Side-chain replacements in a minibinder against a TNase-like protein

A loop phenylalanine, flanked by a tyrosine and basic residues, marked the binding site on the target, a TNase-like domain-containing protein from unclassified Flavobacteriaceae. The binder was a 67-residue helical minibinder.

Target sequence: MKKLLLVLFFIPLVSFGQTHSIKRVIDGDTFIIDNGERVRMIGINAPELKDQFGIESKNHLEKLIQYKQVTLVKDDLTKNRDYFKRLLRYVYVGETDISLKMISDGFAKAYLKYKFSKAEQYKLAAKD

Starting binder: QEEEKDQLAFEIDSIYKELYSEGGNEENYKAFEPIREKLDNPENLSLSELEDLAKQALEIVEKAEKQ

Folding the sequences together gives this model.
């Protein structure tokens, strides 16, 4: 028993950025974290809530993140914040890229009219 | 500059969706309608004109947040 514990002690901690709880999901591409910051997900565009599938898109994002810890990752090719002071971030739950998941599940579209590092990956996911 | 305009136009249109979520009232949507109409053809707008629209949109958003 005691000898098996030594093996587990050498597993390196994965060093991610700080994780956050979700305060509120706004729509399928925007949410608020526990410190009050608004996060606009890079490279994705969800339907408006008043439009068809807008509520379904929001509900899907809630399913993916609402009771999870998320990691927020900045892209060096984008601004830190948009004009409205929302954080521009990639969003992960564990190793899952949530924007990519929203696109591949059919609940949001890739938005490719400005440069971001994962654009090719999101473009390919949108075709499937 | 063209990419800067595209990004700002997208940001303005994107914040419109938040107005619905932040209290979803018809007054705020009506105030935003002229802005959205101009964004239908953003290639016809200068960067300065887009910045003026962004300021108008921000005023609407800030008013909605205080309601």
């Amino acid at each position: 028993m005691k000898k098996l514990l030594l093996v587990l002690f050498f597993i390196p901690l994965v060093s991610f950025g700080q994780t956050h709880s979700i305060k509120r999901v706004i729509d399928g591409d925007t949410f608020i974290i526990d410190n009050g910051e608004r996060v606009r997900m890079i490279g994705i565009n969800a339907p408006e809530l008043k439009d068809q599938f807008g509520i379904e898109s929001k509900n899907h994002l809630e399913k993916l993140i609402q009771y999870k810890q998320v990691t927020l990752v900045k892209d060096d090719l984008t601004k830190n914040r948009d004009y409205f002071k929302r954080l521009l971030r990639y969003v992960y739950v564990g190793e899952t890229d949530i924007s990519l998941k929203m696109i591949s599940d059919g609940f949001a579209k890739a938005y490719l009219k400005y440069k971001f590092s994962k654009a090719e990956q999101y473009k390919l996911a949108a075709k499937d | 500059q063209e990419e800067e305009k595209d990004q700002l136009a997208f940001e303005i249109d994107s914040i419109y969706k938040e107005l619905y979520s932040e209290g979803g009232n018809e007054e705020n949507y009506k105030a935003f309608e002229p802005i959205r109409e101009k964004l239908d053809n953003p290639e016809n707008l200068s960067l300065s004109e887009l910045e003026d629209l962004a300021k108008q949109a921000l005023e609407i958003v800030e008013k909605a947040e205080k309601q």

All structures and binding effects were calculated and would need to be checked by experiment. Each variant was compared with the template, the best design up to that point, which changed only where stated. Replaced residues belong to the binder, and their contact partners to the target.

Variant 1. Ser21Arg with Glu51Asn performed on a par with the template in silico. Ser21 had touched target Ile26 and hydrogen-bonded to its backbone, whereas arginine found no stable partner. Position 51 remained peripheral. A new contact between binder Tyr29 and target Lys50 may have offset the loss.

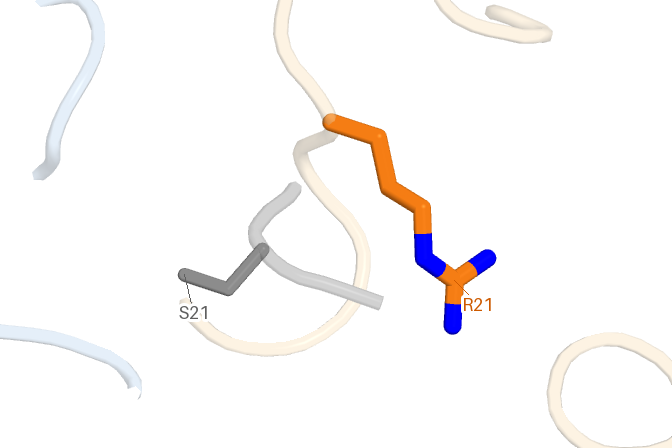
Ser21Arg, with the old binder overlaid on the new pose, the old side chain gray and the new one orange; target residues, blue in close-ups, are too distant to appear. Each close-up shows one of several predicted models, with close polar atoms joined by dashes; only those that persist from model to model count as bonds in the text.

Variant 2. Leu8Gln with Phe10Met gave a large predicted loss, and no reliable binding mode emerged. Leu8 had rested against target Tyr83, and Phe10 against Arg40, Asn45, Tyr111 and Tyr114. A polar amide and a flexible chain probably covered these aromatic surfaces less well.

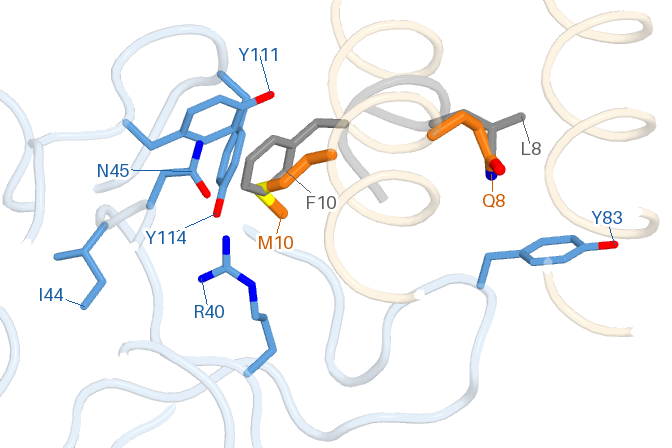
Phe10Met and Leu8Gln, with target Arg40, Tyr83, Tyr111 and Tyr114.

Variant 3. Ala54Lys with Glu65Tyr underperformed severely in silico, leaving the pose uncertain. Lysine may have been too bulky where Ala54 met target Tyr83, while tyrosine could not reproduce the salt bridge from Glu65 to Arg38.

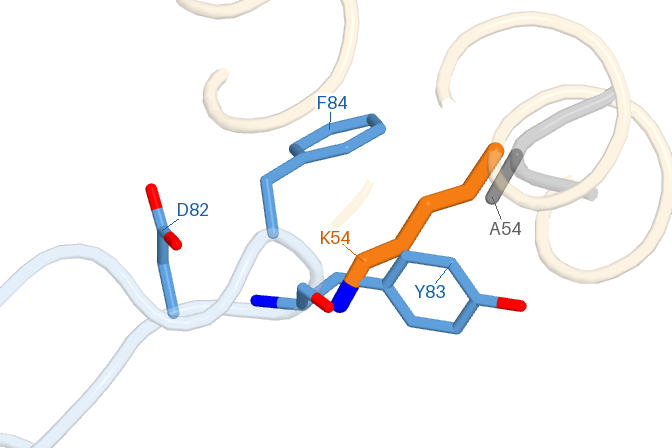
Ala54Lys overlaid on the template's pose, with target Asp82, Tyr83 and Phe84.

Variant 4. Phe10Ile with Glu11Leu was expected to reduce affinity sharply, and the binder could not be placed reliably. Glu11 had formed a salt bridge with target Lys79, hydrogen-bonded to the Tyr83 backbone and contacted Asp82 and Phe84. Leucine could make neither polar bond, and isoleucine removed the ring at position 10.

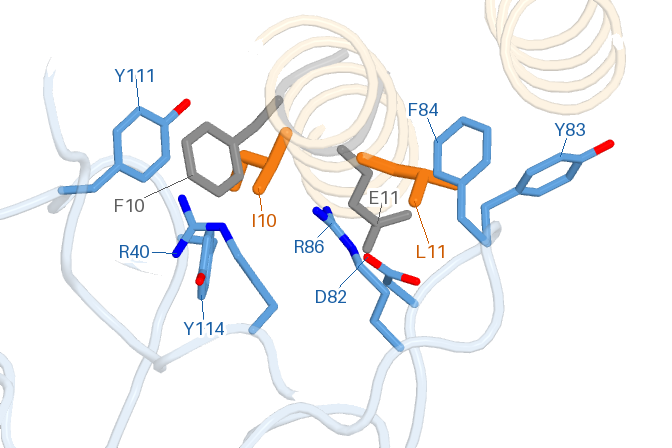
Phe10Ile and Glu11Leu overlaid on the template's pose, with target Tyr83, Phe84, Tyr111 and Tyr114.

Variant 5. Ala54Ser with Lys55Arg produced a predicted loss. Ser54 still lay against target Tyr83, and position 55 still only grazed it, so the contacts did not explain the result.

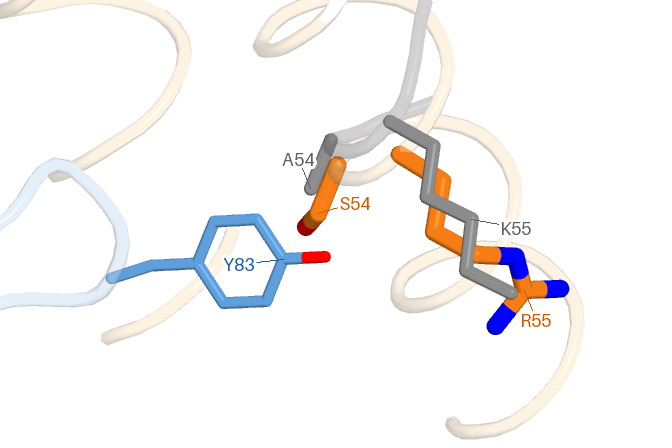
Ala54Ser and Lys55Arg beside target Tyr83.

Variant 6. Glu22Lys with Arg36Val underperformed in silico. Glu22 had paired with target Arg24 and Arg38, whereas lysine set a positive charge near Arg38. Valine gave up the salt bridge from Arg36 to target Glu48. Poorer charge matching was a plausible cause.

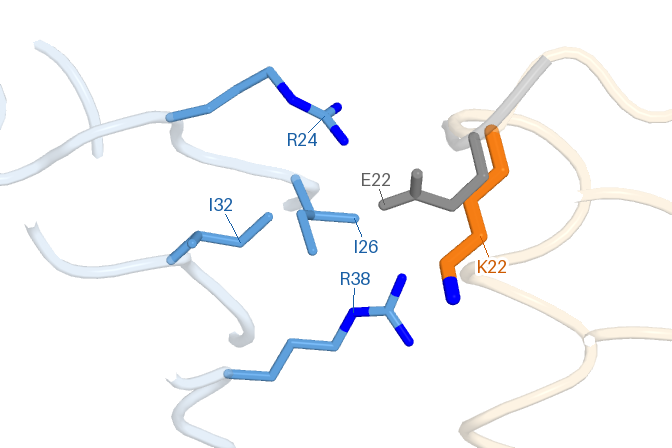
Glu22Lys, with target Arg24, Ile26 and Arg38.

Variant 7. A large predicted loss followed Glu18Lys with Ala57Glu, and no dependable pose was found. Glu18 had contacted target Ile26 and paired with Arg38, in an arginine-rich patch likely to repel lysine. Glutamate also introduced a charge where Ala57 had met the nonpolar ring of Phe84.

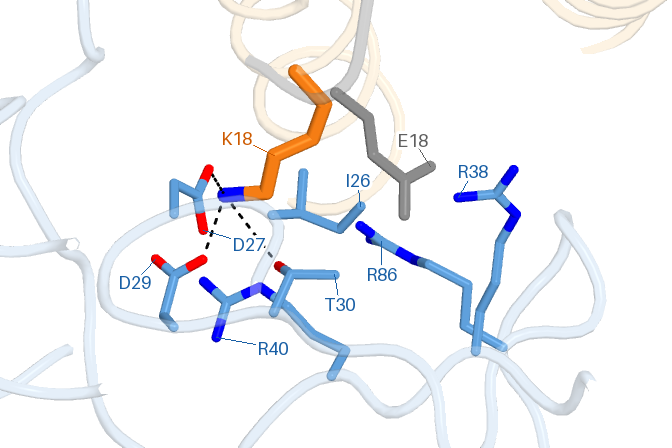
Glu18Lys, with target Ile26, Arg38, Arg40 and Arg86.

Variant 8. Lys17Leu with Glu65Asp was expected to reduce affinity. Leucine kept the contact with target Glu48 but lacked the lysine's salt bridge to Asp29 and hydrogen bonds to Asn45 and the Ala46 backbone. Asp65, apparently too short, no longer paired with Arg38.

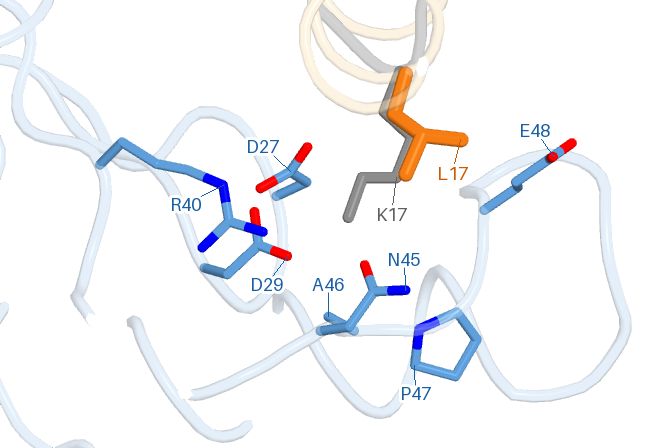
Lys17Leu, with target Asp29, Asn45, Ala46 and Glu48.

Variant 9. Glu11Tyr with Glu18Lys underperformed by a wide margin in silico and yielded no trustworthy pose. The acids that had paired with target Lys79 and Arg38 were both removed, so their contributions could not be separated.

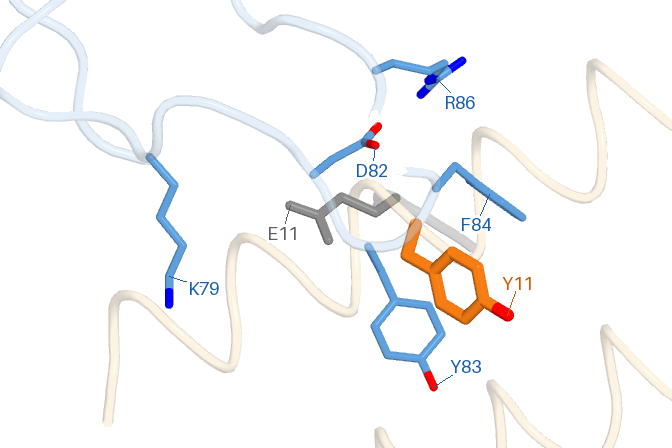
Glu11Tyr, with target Lys79, Asp82, Tyr83 and Phe84.

Variant 10. Glu11Ala with Lys17Arg brought a large predicted loss. Arg17 reproduced the lysine's contacts. Ala11 still touched target Asp82 and Phe84 but lost the bonds to Lys79 and the Tyr83 backbone, making it the likelier cause. Binder Ser14 also lost its hydrogen bond to target Arg40.

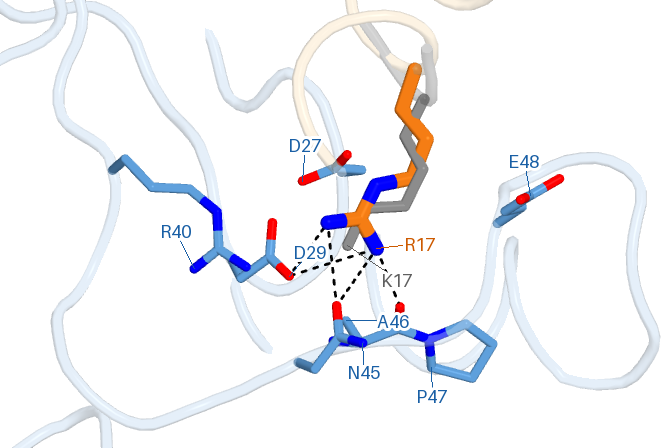
Lys17Arg, with target Asp29, Arg40, Asn45 and Glu48.

Variant 11. Glu11Asn with Lys55Arg was expected to reduce affinity greatly. The shorter, neutral asparagine kept only the contact with target Asp82, while position 55 stayed marginal. Polarity alone seemed unable to replace the reach and charge of Glu11.

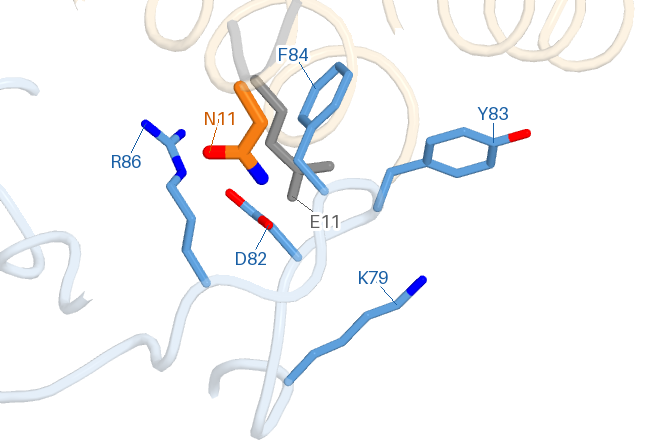
Glu11Asn, with target Lys79, Asp82, Tyr83 and Phe84.

Variant 12. Leu8Ile with Glu11Arg underperformed heavily in silico, with no well-defined binding mode. Arginine reversed the charge that had faced target Lys79, and the differently branched isoleucine may have altered the fit against Tyr83.

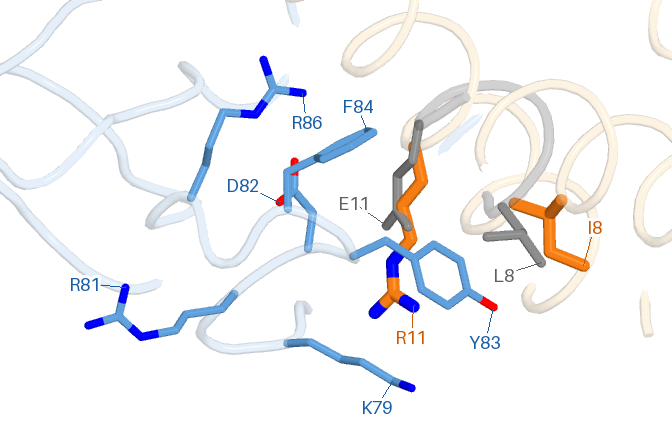
Glu11Arg and Leu8Ile, with target Lys79, Tyr83 and Phe84.

Variant 13. Ser14Asp with Tyr20Arg outperformed the template in silico and replaced it. The serine's hydrogen bonds to target Arg40 and Arg86 became salt bridges, which probably outweighed the proximity of acidic Asp29. Arg20 lost the tyrosine's contact with Leu49 and lay against the like-charged Lys50. Asp14 therefore seemed the likelier contributor, though it was not tested alone.

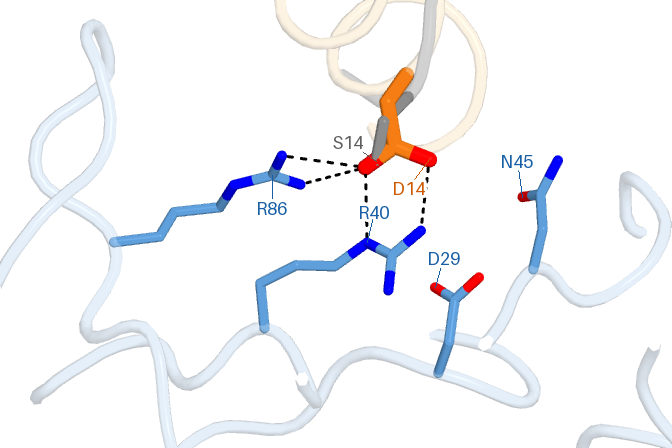
Ser14Asp, with target Asp29, Arg40 and Arg86.

Variant 14. Leu8Gly with Ile12Met led to a large predicted loss and an unresolved pose. Leu8 and Ile12 had covered target Tyr83 and Phe84, respectively. Glycine removed a nonpolar side chain and may have loosened the helix, while methionine changed the shape offered to Phe84.

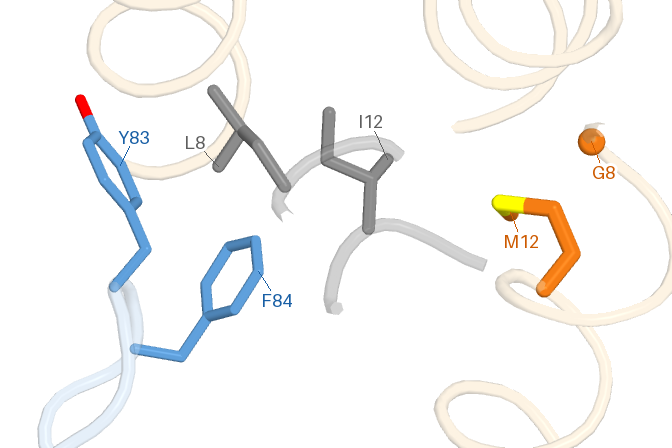
Leu8Gly and Ile12Met overlaid on the template's pose, with target Tyr83 and Phe84.

Variant 15. Glu18Thr with Leu58Phe left predicted affinity essentially unchanged. Threonine kept the contact with target Ile26 and exchanged salt bridges to Arg38 and Arg86 for a hydrogen bond to Arg86. Phe58 touched Phe84 but no longer Tyr83. An acid at position 18 thus appeared dispensable.

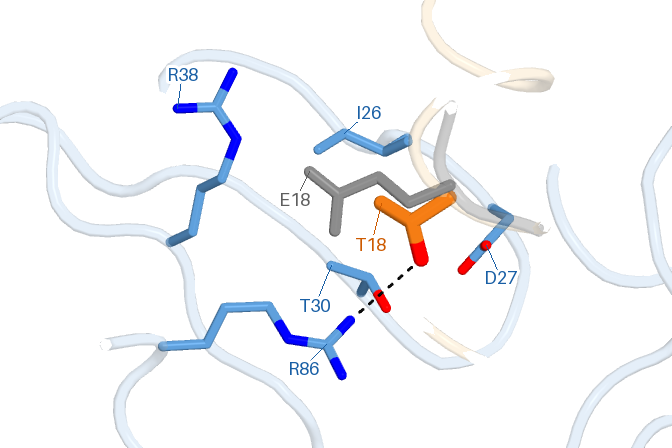
Glu18Thr, with target Ile26, Arg38 and Arg86.

Variant 16. Leu8Met with Asp14Asn was expected to reduce affinity markedly. Methionine only brushed target Tyr83, and asparagine made hydrogen bonds to Arg40 and Arg86 in place of salt bridges. Either change could have contributed.

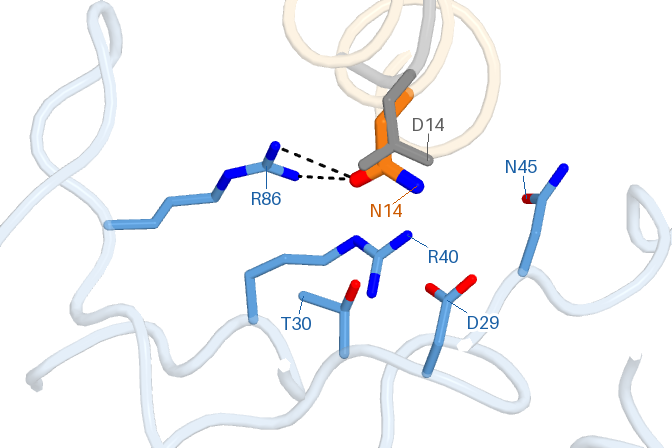
Asp14Asn, with target Asp29, Arg40 and Arg86.

Variant 17. Phe10Ala with Lys55Val underperformed strongly in silico. Alanine reached target Tyr111 but no longer Arg40, Asn45 or Tyr114. Position 55 remained at the fringe of the interface, so the missing ring was the more likely explanation.

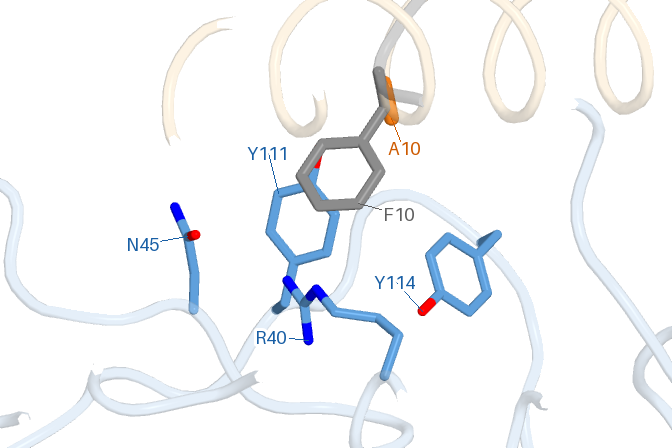
Phe10Ala, with target Arg40, Asn45, Tyr111 and Tyr114.

Variant 18. Phe10Met with Tyr29Gln gave a predicted loss. Methionine kept the contacts with target Arg40, Tyr111 and Tyr114 but not Asn45, and binder Lys17 lost its salt bridge to target Asp29. Binder position 29 had no lasting partner before or after. A long nonpolar chain seemed to replace the ring only in part.

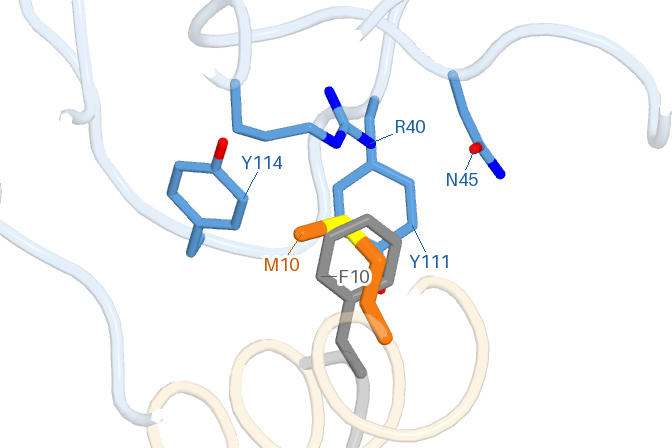
Phe10Met, with target Arg40, Asn45, Tyr111 and Tyr114.

Variant 19. Glu18Ser with Glu65Arg was expected to enhance affinity and became the template. Both acids that had been replaced lost their salt bridges, and Ser18 made only glancing contacts. Arg65 lay against target Arg38 despite their like charges and hydrogen-bonded to the Phe84 backbone. Binder Glu22 gained a backbone hydrogen bond with target Arg24. These new bonds may explain the predicted gain, but neither replacement was isolated.

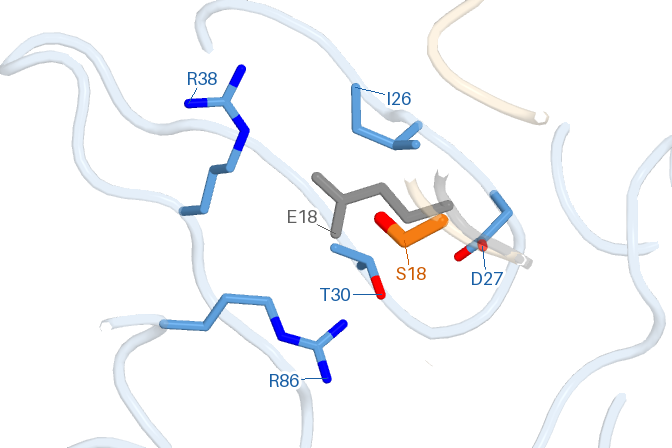
Glu18Ser, with target Ile26, Asp27, Thr30, Arg38 and Arg86.

Variant 19 was the best design overall, carrying Ser14Asp, Glu18Ser, Tyr20Arg and Glu65Arg. It far outperformed the starting binder in silico, and its interface was modelled with confidence. In this complex, binder Arg20 also formed a salt bridge with target Glu48.

Final binder: QEEEKDQLAFEIDDIYKSLRSEGGNEENYKAFEPIREKLDNPENLSLSELEDLAKQALEIVEKARKQ

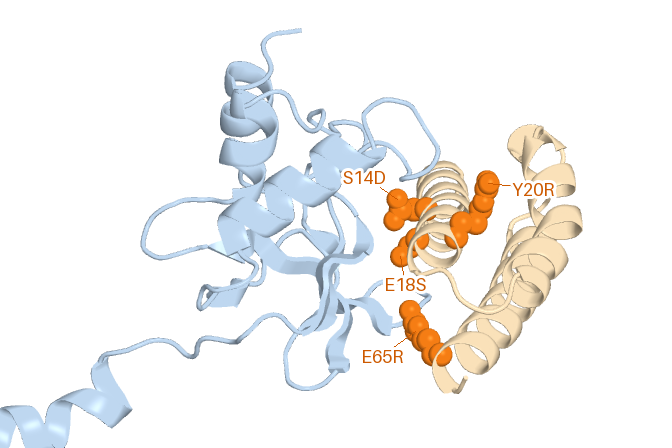
The final complex, with the target pale blue, the binder pale orange and side chains that differ from the start as orange spheres.

The predictions favored nonpolar cover for the target's aromatic residues, although paired replacements made single-position conclusions tentative. Binder Leu8, Ile12, Ile15 and Leu58, with the small Ala54 and Ala57, enclosed target Tyr83 and Phe84, while binder Phe10 supplied a ring against Tyr111 and Tyr114. Every variant that replaced Leu8, Phe10 or Glu11 showed a predicted loss.

The favored polar contacts were Glu11 to target Lys79 and the Tyr83 backbone, Asp14 to Arg40 and Arg86, and Glu22 to Arg38. Long basic side chains suited binder positions 17 and 20, near target Glu48, and position 65, within reach of the Phe84 backbone. Position 18 accepted a small hydroxyl residue. The predictions argued against removing the acids at binder positions 11 and 14, placing lysine at 18 or 22, or putting polar or charged side chains at 54 and 57.